The target is a carrier domain-containing protein from Methylobacterium, possibly a single domain of it: MTDDSALAALAPLFEEVFGEPVPLTPALTAEDVEGWDSTRMIELIVAVEARFGIKLTTREVDGLSSVGDLAAIIARKAPR

The starting binder is an antibody Fv with heavy and light variable domains: VH: QVQLQESGPGLVKPSQTLSLTCSFSGFSSSSGIRIAGWIRQPSGKGLEWLAYITHSDEKRYNPSLKSRLTISKDTSKNQVSLKITSVTAADTAVYFCARISEIGFDYWGQGTLVTVSS VL: DIQMTQSTSSLSASVGDRVTITCRASQRIDKELAWYQQKPGKAVKLLIYYADLLQSGVPSRFSGSGSGTDYTLTISSLQQEDFATYFCQQGEELPYTFGQGTKLEIK

Structure prediction before any mutation:
Amino acid sequence: MTDDSALAALAPLFEEVFGEPVPLTPALTAEDVEGWDSTRMIELIVAVEARFGIKLTTREVDGLSSVGDLAAIIARKAPR
Amino acid sequence: QVQLQESGPGLVKPSQTLSLTCSFSGFSSSSGIRIAGWIRQPSGKGLEWLAYITHSDEKRYNPSLKSRLTISKDTSKNQVSLKITSVTAADTAVYFCARISEIGFDYWGQGTLVTVSS
Amino acid sequence: DIQMTQSTSSLSASVGDRVTITCRASQRIDKELAWYQQKPGKAVKLLIYYADLLQSGVPSRFSGSGSGTDYTLTISSLQQEDFATYFCQQGEELPYTFGQGTKLEIK
Repeated sequence: MTDDSALAALAPLFEEVFGEPVPLTPALTAEDVEGWDSTRMIELIVAVEARFGIKLTTREVDGLSSVGDLAAIIARKAPR
Repeated sequence: QVQLQESGPGLVKPSQTLSLTCSFSGFSSSSGIRIAGWIRQPSGKGLEWLAYITHSDEKRYNPSLKSRLTISKDTSKNQVSLKITSVTAADTAVYFCARISEIGFDYWGQGTLVTVSS
Repeated sequence: DIQMTQSTSSLSASVGDRVTITCRASQRIDKELAWYQQKPGKAVKLLIYYADLLQSGVPSRFSGSGSGTDYTLTISSLQQEDFATYFCQQGEELPYTFGQGTKLEIK
């Protein structure tokens, strides 16, 4: 899948985790979203892994800084 | 263009502390180094990952050397440093620093040789 | 720790040859496998990531394949600049581990 389609697919997961719609851009970071602490990050990662049937490695999690980074991982690893 | 340069002492005596510094350039602050790390290669041997450090100061170490390793960074100087305590001849190697991304070790320095000898 | 084995430590080939280098992981690594090129005195280069994806700027004569525990790097038509040592590396779990390398030499 493409980075753009992965970004679009993330929107409902952010809404589930944060309880409200979050406008997503590739540049969006945890600092830009109220309430995005380590607990919400873990919940988001678990939701992504379940939704796309993928596993994020320690390096991938440690290197995340933006939603675009997460979208790129999904685009690379998600089943077709 | 991305550049990484290792600097180190060249020669270290057994039982001393080996200190290495990696300097980075050519990265933007917003898309720059999220993870930087160290790999070594003893003569005639394979590569051994040592440690990495993230922009948020998370640190990961190879468990086989963890008690002897300290990784740190100086963001204002665009530098990452590694210390290895209590060195022996087994620590003689070429030491590389690298940028690490979600795809792998995508930029490496040219390496610096450190010899541990009496 | 996941051990990475490259069964061939050295092989000889001529310019124009098709070359295949293999790598085996001691357990499943789910395509978290990269290939690197090393030449003396030069920075190591990433060639292939996620088993079969080509890094930017790497010639298309390089390709990767494999899944599970068995992976290969292929050079479809060997060039003079391709004589180097090639390493595989697993990124599935820490500590990251490398194969011992395969040195590709001019016949």

The site is mostly helical, taking in target Thr58, Arg59, Glu60, Asp62, Gly63, Asp69, Ala72, Ile73, Arg76 and Lys77, with Thr57, Leu64 and Ser65 in loops. Antibody residues are marked heavy or light and numbered sequentially along each chain. Every structure and outcome here is a computed prediction, and none has been checked by experiment.

## Mutant 1: heavy G104E

Problem: What happens when heavy Gly104, in CDR-H3, becomes glutamate?

Solution: The mutation is predicted to be deleterious, so the starting sequence remains the working design. The glycine only grazes target Arg59, and the mutant cannot be placed reliably on the target. A nearby arginine might seem to invite an acid, but there may be too little room for one.

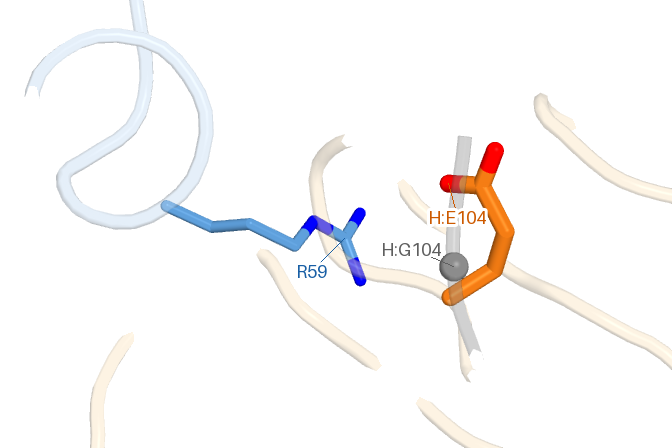
Heavy G104E is laid onto the earlier design's pose, with the old residue gray, the new side chain orange and target Arg59 blue. Each close-up shows one of several predicted models, with close polar atoms joined by dashes; a bond that most other predictions lack is treated as absent in the text.

## Mutant 2: heavy T54S

Problem: Does removing a methyl group from CDR-H2, through heavy T54S, matter?

Solution: The mutant ranks higher and becomes the working design. Both side chains rest against target Asp62, and the new contacts arise elsewhere. Heavy Arg34 hydrogen-bonds to the backbone of target Gly63, heavy His55 meets that same glycine, and heavy Ile35 reaches target Arg59. Losing threonine's branch may let the loops settle closer.

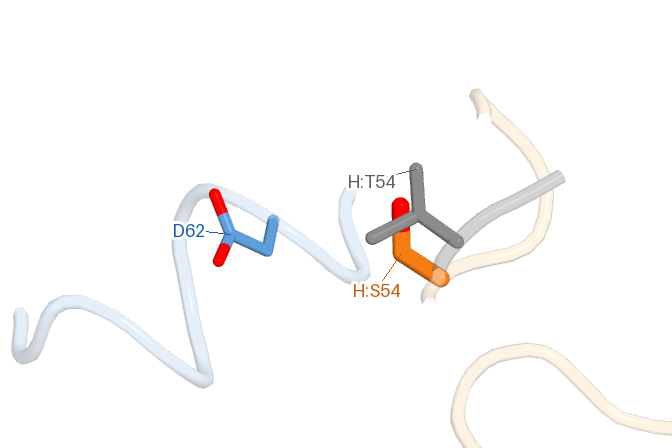
Heavy T54S is shown beside target Asp62.

## Mutant 3: light E92L

Problem: How does light E92L, trading an acid for a hydrophobic residue in CDR-L3, fare?

Solution: It is predicted to be neutral and is not kept. Either side chain merely brushes target Thr57, which suggests that this position contributes little.

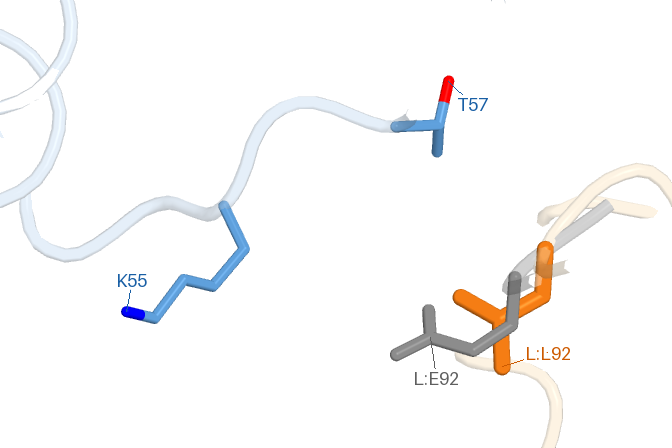
Light E92L appears with target Lys55 and Thr57.

## Mutant 4: heavy E102N

Problem: What follows from removing a CDR-H3 charge with heavy E102N?

Solution: The ranking hardly moves, and the glutamate stays. Both residues make backbone hydrogen bonds with target Arg59 and Arg76, which may explain the tolerance. Asparagine adds contact with target Ile73, while heavy Arg34 switches its hydrogen bond from the target's Gly63 backbone to Ser65.

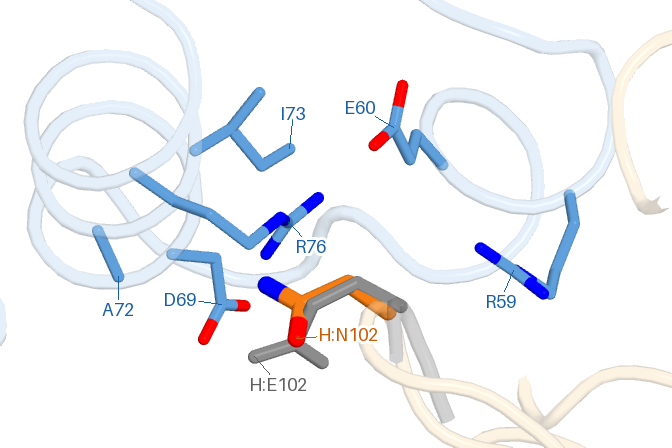
Heavy E102N is drawn among target Arg59, Glu60, Asp69, Ala72, Ile73 and Arg76.

## Mutant 5: light L94T

Problem: How does CDR-L3 take the smaller, more polar side chain of light L94T?

Solution: The mutant scores about level with the working design, which is retained. Leucine lies against target Thr58, whereas threonine makes no lasting contact. That patch of packing appears dispensable.

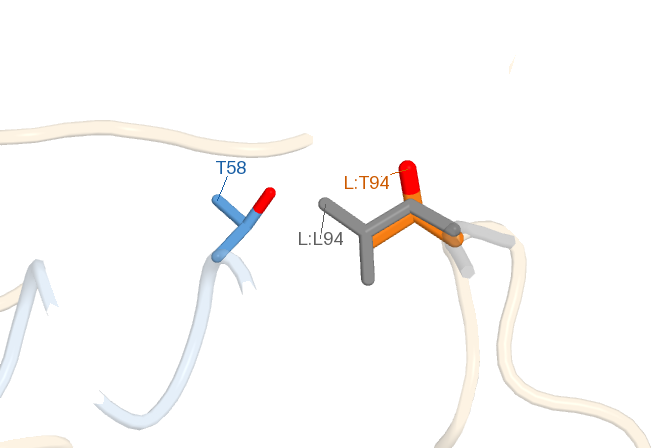
Light L94T is shown near target Thr58.

## Mutant 6: heavy G104E

Problem: What does heavy G104E do now that heavy Ser54 is present?

Solution: It brings a large predicted loss and is dropped. Glycine's faint contact with target Arg59 again gives way to a complex too uncertain to interpret. The CDR-H2 change evidently does not help CDR-H3 accommodate this glutamate.

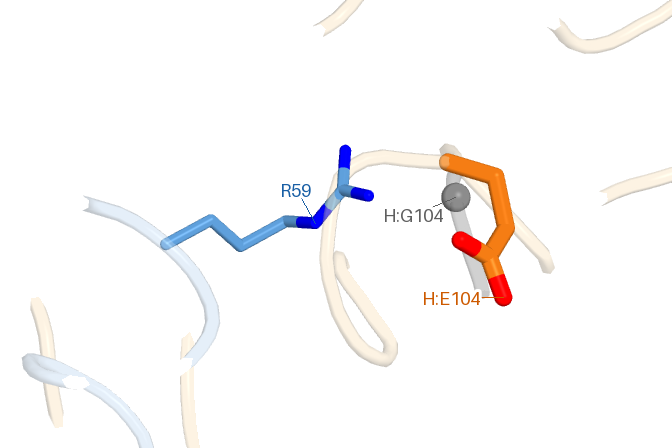
Heavy G104E is overlaid on the earlier design's pose beside target Arg59.

## Mutant 7: heavy I103Q + G104D

Problem: What comes of heavy I103Q + G104D, which puts an amide and a shorter acid in CDR-H3?

Solution: The pair ranks far lower and is discarded. Heavy Ile103 had skimmed target Arg59 and Arg76, and heavy Gly104 just the former; the mutant has no dependable placement. The effects cannot be separated, though the glutamate mutants make the acid at heavy 104 a plausible cause.

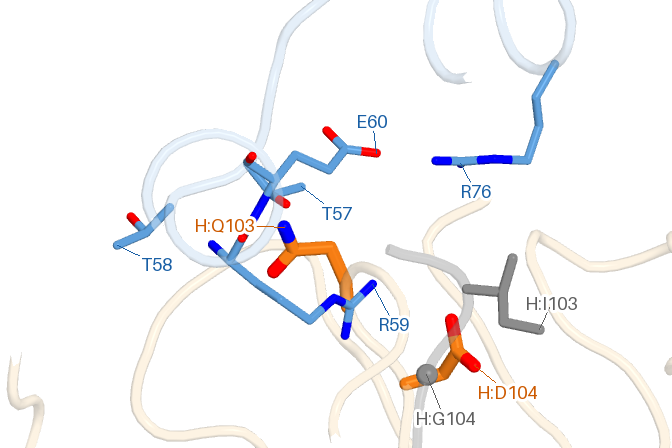
Heavy I103Q + G104D is laid onto the earlier design's pose with target Thr57, Thr58, Arg59, Glu60 and Arg76.

## Mutant 8: heavy R60S + light Y96E

Problem: What is the effect of heavy R60S + light Y96E, removing a base from CDR-H2 and adding an acid to CDR-L3?

Solution: Together they are predicted to boost binding, and both enter the working design. Heavy Arg60 had touched target Thr58 and formed a salt bridge with target Asp62, which serine scarcely reaches. Light Glu96 keeps the tyrosine's packing against target Arg59 and adds a salt bridge to it.

Elsewhere, heavy Arg34 loses its contacts with target Gly63 and Ser65, and heavy His55 leaves that glycine. The new charge pair may outweigh these losses, but this comparison cannot credit either mutation alone.

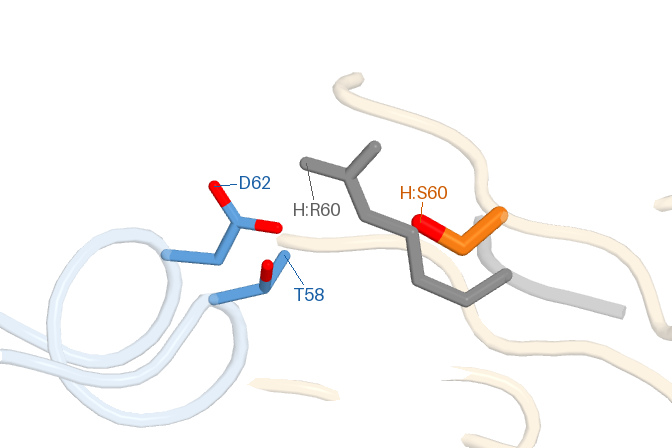
Heavy R60S is shown with target Thr58 and Asp62.

## Mutant 9: heavy S101N + light E96L

Problem: How does heavy S101N + light E96L, altering the third CDR of each chain, compare?

Solution: It scores below the working design and is set aside. Heavy 101 keeps its backbone hydrogen bond to target Arg59, but leucine at light 96 gives up the salt bridge and most contact with that arginine. Light Glu32 bridges to it instead, and heavy Glu102 trades packing with target Glu60 for target Arg76. The lost bridge is a likely cause, although the asparagine may contribute.

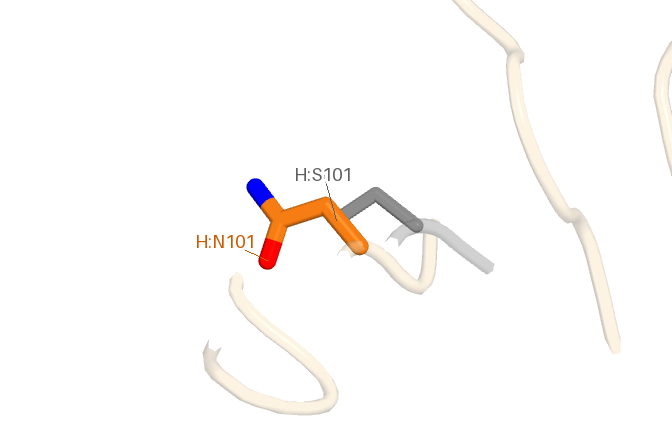
Heavy S101N is shown with no target residue close enough to draw.

## Mutant 10: light E32L

Problem: What if light E32L makes a CDR-L1 position hydrophobic?

Solution: This is predicted to be strongly deleterious, and the glutamate is kept. It contacts target Thr57 and pairs with target Lys77, despite lying near the like charge of target Glu60. With leucine, no trustworthy arrangement emerges. The salt bridge may be worth more than relief from the repulsion.

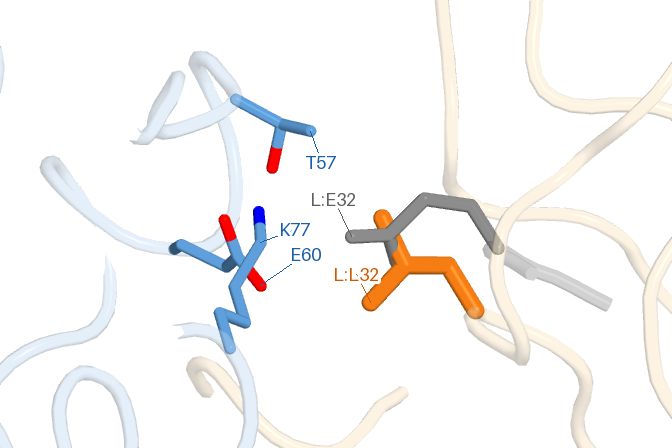
Light E32L appears with target Thr57, Glu60 and Lys77.

## Mutant 11: light E96V

Problem: Where does light E96V, a lone change to a branched residue in CDR-L3, rank?

Solution: It ranks far lower and is not carried forward. Glutamate's packing and salt bridge with target Arg59 vanish, and valine finds no stable partner. Heavy Ile35 also loses that arginine, while heavy Glu102 exchanges contact with target Glu60 for target Asp69. This single mutation supports the inference that the acid at light 96 matters in its own right.

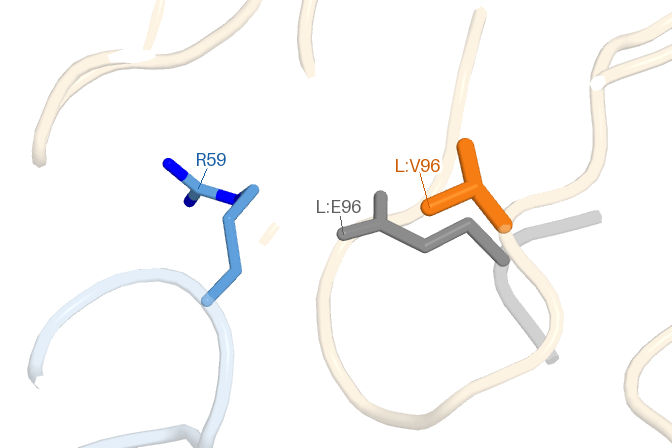
Light E96V is drawn beside target Arg59.

## Mutant 12: heavy Y52D

Problem: What results when heavy Y52D replaces an aromatic ring in CDR-H2 with a short acid?

Solution: The mutation is predicted to diminish binding sharply, so tyrosine stays. The ring makes only glancing contact with target Thr58, Arg59 and Asp62. Aspartate forms a salt bridge with that arginine, but the binding pose shifts. Heavy Arg34 loses its bridge to target Asp69, heavy Ile35 leaves target Arg59, and heavy Ser54 leaves target Asp62. The new pairing seems to cost the surrounding fit.

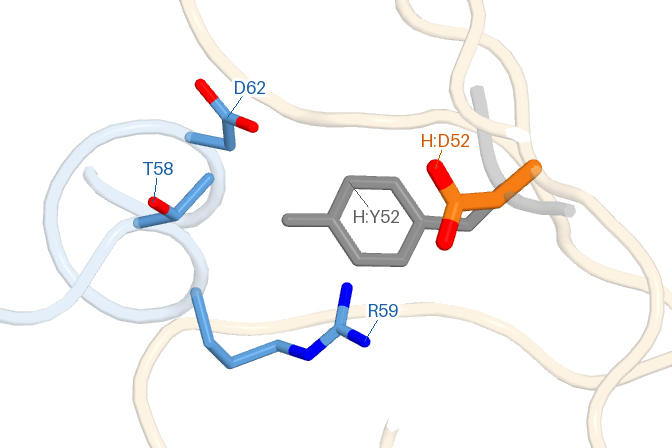
Heavy Y52D is shown with target Thr58, Arg59 and Asp62.

## Mutant 13: heavy I103L + light Y50R

Problem: How does heavy I103L + light Y50R, reshaping a CDR-H3 residue and adding a base to CDR-L2, perform?

Solution: The result is a predicted loss, and neither mutation is kept. Heavy Ile103 makes a backbone hydrogen bond with target Arg59, whereas leucine has no persistent contact; heavy Glu102 also loses target Ile73. Light Arg50 lies against target Arg76 and Lys77 as tyrosine did, but brings positive charge close to the lysine. Repulsion, the lost contacts or both could be responsible.

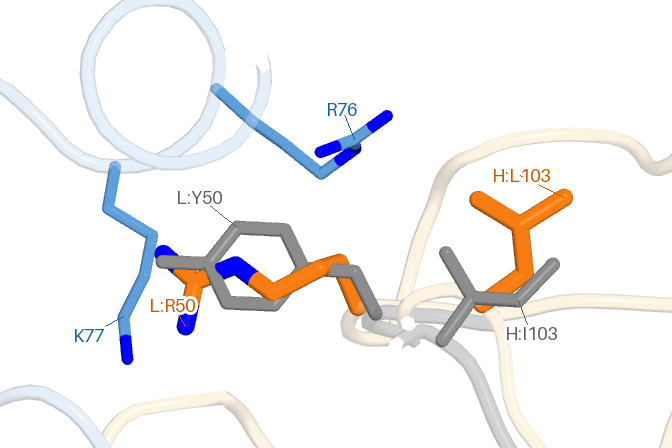
Heavy I103L + light Y50R appears with target Arg76 and Lys77.

## Mutant 14: heavy I103E

Problem: What does an acid do when heavy I103E places it in CDR-H3?

Solution: The change is predicted to be neutral and is not adopted. The backbone hydrogen bond to target Arg59 fades to a slight touch. Light Tyr49 gains contact with target Arg76 as heavy Glu102 loses target Glu60, so small changes may offset one another.

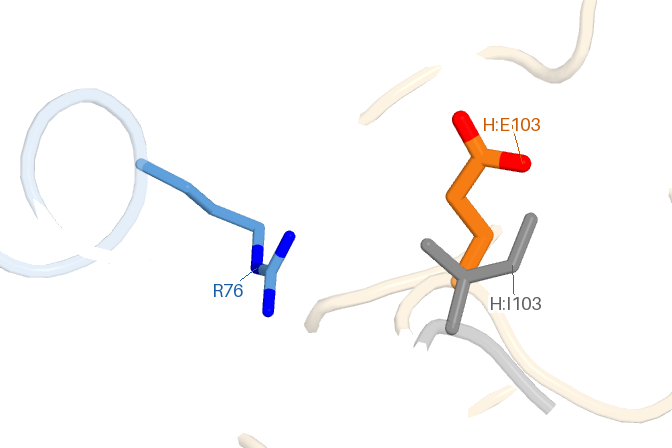
Heavy I103E is shown near target Arg76.

## Mutant 15: heavy S54N + G104A

Problem: What happens when heavy S54N + G104A enlarges residues in CDR-H2 and CDR-H3?

Solution: The mutant ranks alongside the working design, which stands. Asparagine replaces serine's packing against target Asp62 with a hydrogen bond to its backbone. Alanine, like glycine, only grazes target Arg59, and heavy Ile35 loses contact with that arginine. In this pairing at least, heavy 104 seems to accept a small, uncharged side chain.

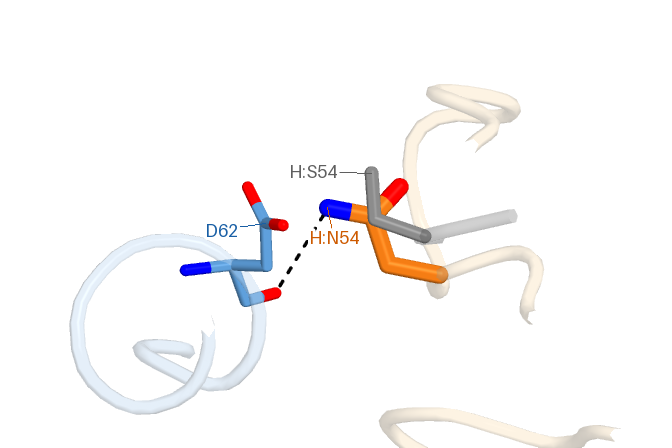
Heavy S54N is drawn beside target Asp62.

## Mutant 16: heavy R34K

Problem: Does exchanging one base for another in CDR-H1, through heavy R34K, make a difference?

Solution: It gives a predicted gain and becomes the working design. Arginine and lysine both form a salt bridge with target Asp69, so the contacts do not explain the difference.

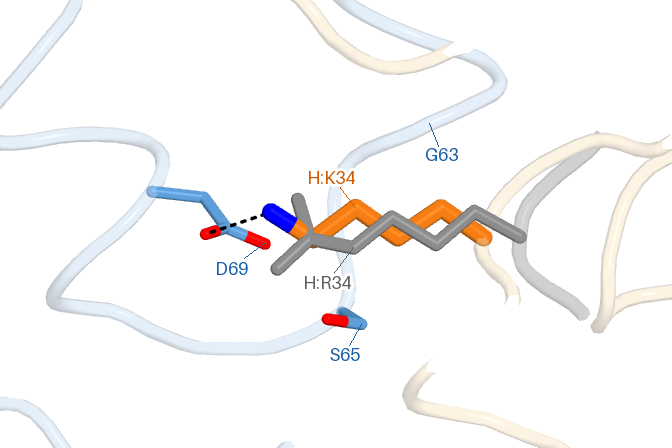
Heavy R34K is shown with target Gly63, Ser65 and Asp69.

## The resulting design

The best design carries heavy R34K + T54S + R60S and light Y96E. It ranks far higher than the start, and its interface is predicted with confidence.

Its sequence is: VH: QVQLQESGPGLVKPSQTLSLTCSFSGFSSSSGIKIAGWIRQPSGKGLEWLAYISHSDEKSYNPSLKSRLTISKDTSKNQVSLKITSVTAADTAVYFCARISEIGFDYWGQGTLVTVSS VL: DIQMTQSTSSLSASVGDRVTITCRASQRIDKELAWYQQKPGKAVKLLIYYADLLQSGVPSRFSGSGSGTDYTLTISSLQQEDFATYFCQQGEELPETFGQGTKLEIK

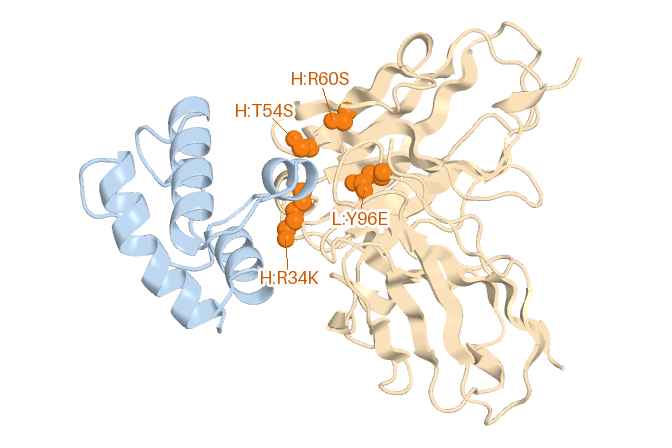
The whole final complex shows the target in pale blue, the binder in pale orange and side chains that differ from the start as orange spheres.

## What this target wants

The predictions favor a binder that surrounds target Arg59, with an acid at light 96 and hydrophobic packing from heavy Ile35 and Ile100, though neither isoleucine is varied here. They also favor light Glu32 opposite target Lys77, and lysine over arginine at heavy 34 opposite target Asp69.

Near target Asp62, the preferred combination is tyrosine at heavy 52 and a small polar residue such as serine at heavy 54. The salt bridge from heavy 60 appears expendable when light Glu96 is present. Light Tyr50 covers target Arg76 and Lys77 without adding positive charge, while light 92 and 94 and heavy 102 and 103 each tolerate a substitution.

The predictions argue against hydrophobic replacements for the acids at light 32 and 96, against aspartate at heavy 52 and, more tentatively, against a base at light 50. They also disfavor acids at heavy 104, which is best kept small and uncharged. An acid near target Arg59 appears to help only where it leaves the surrounding fit intact.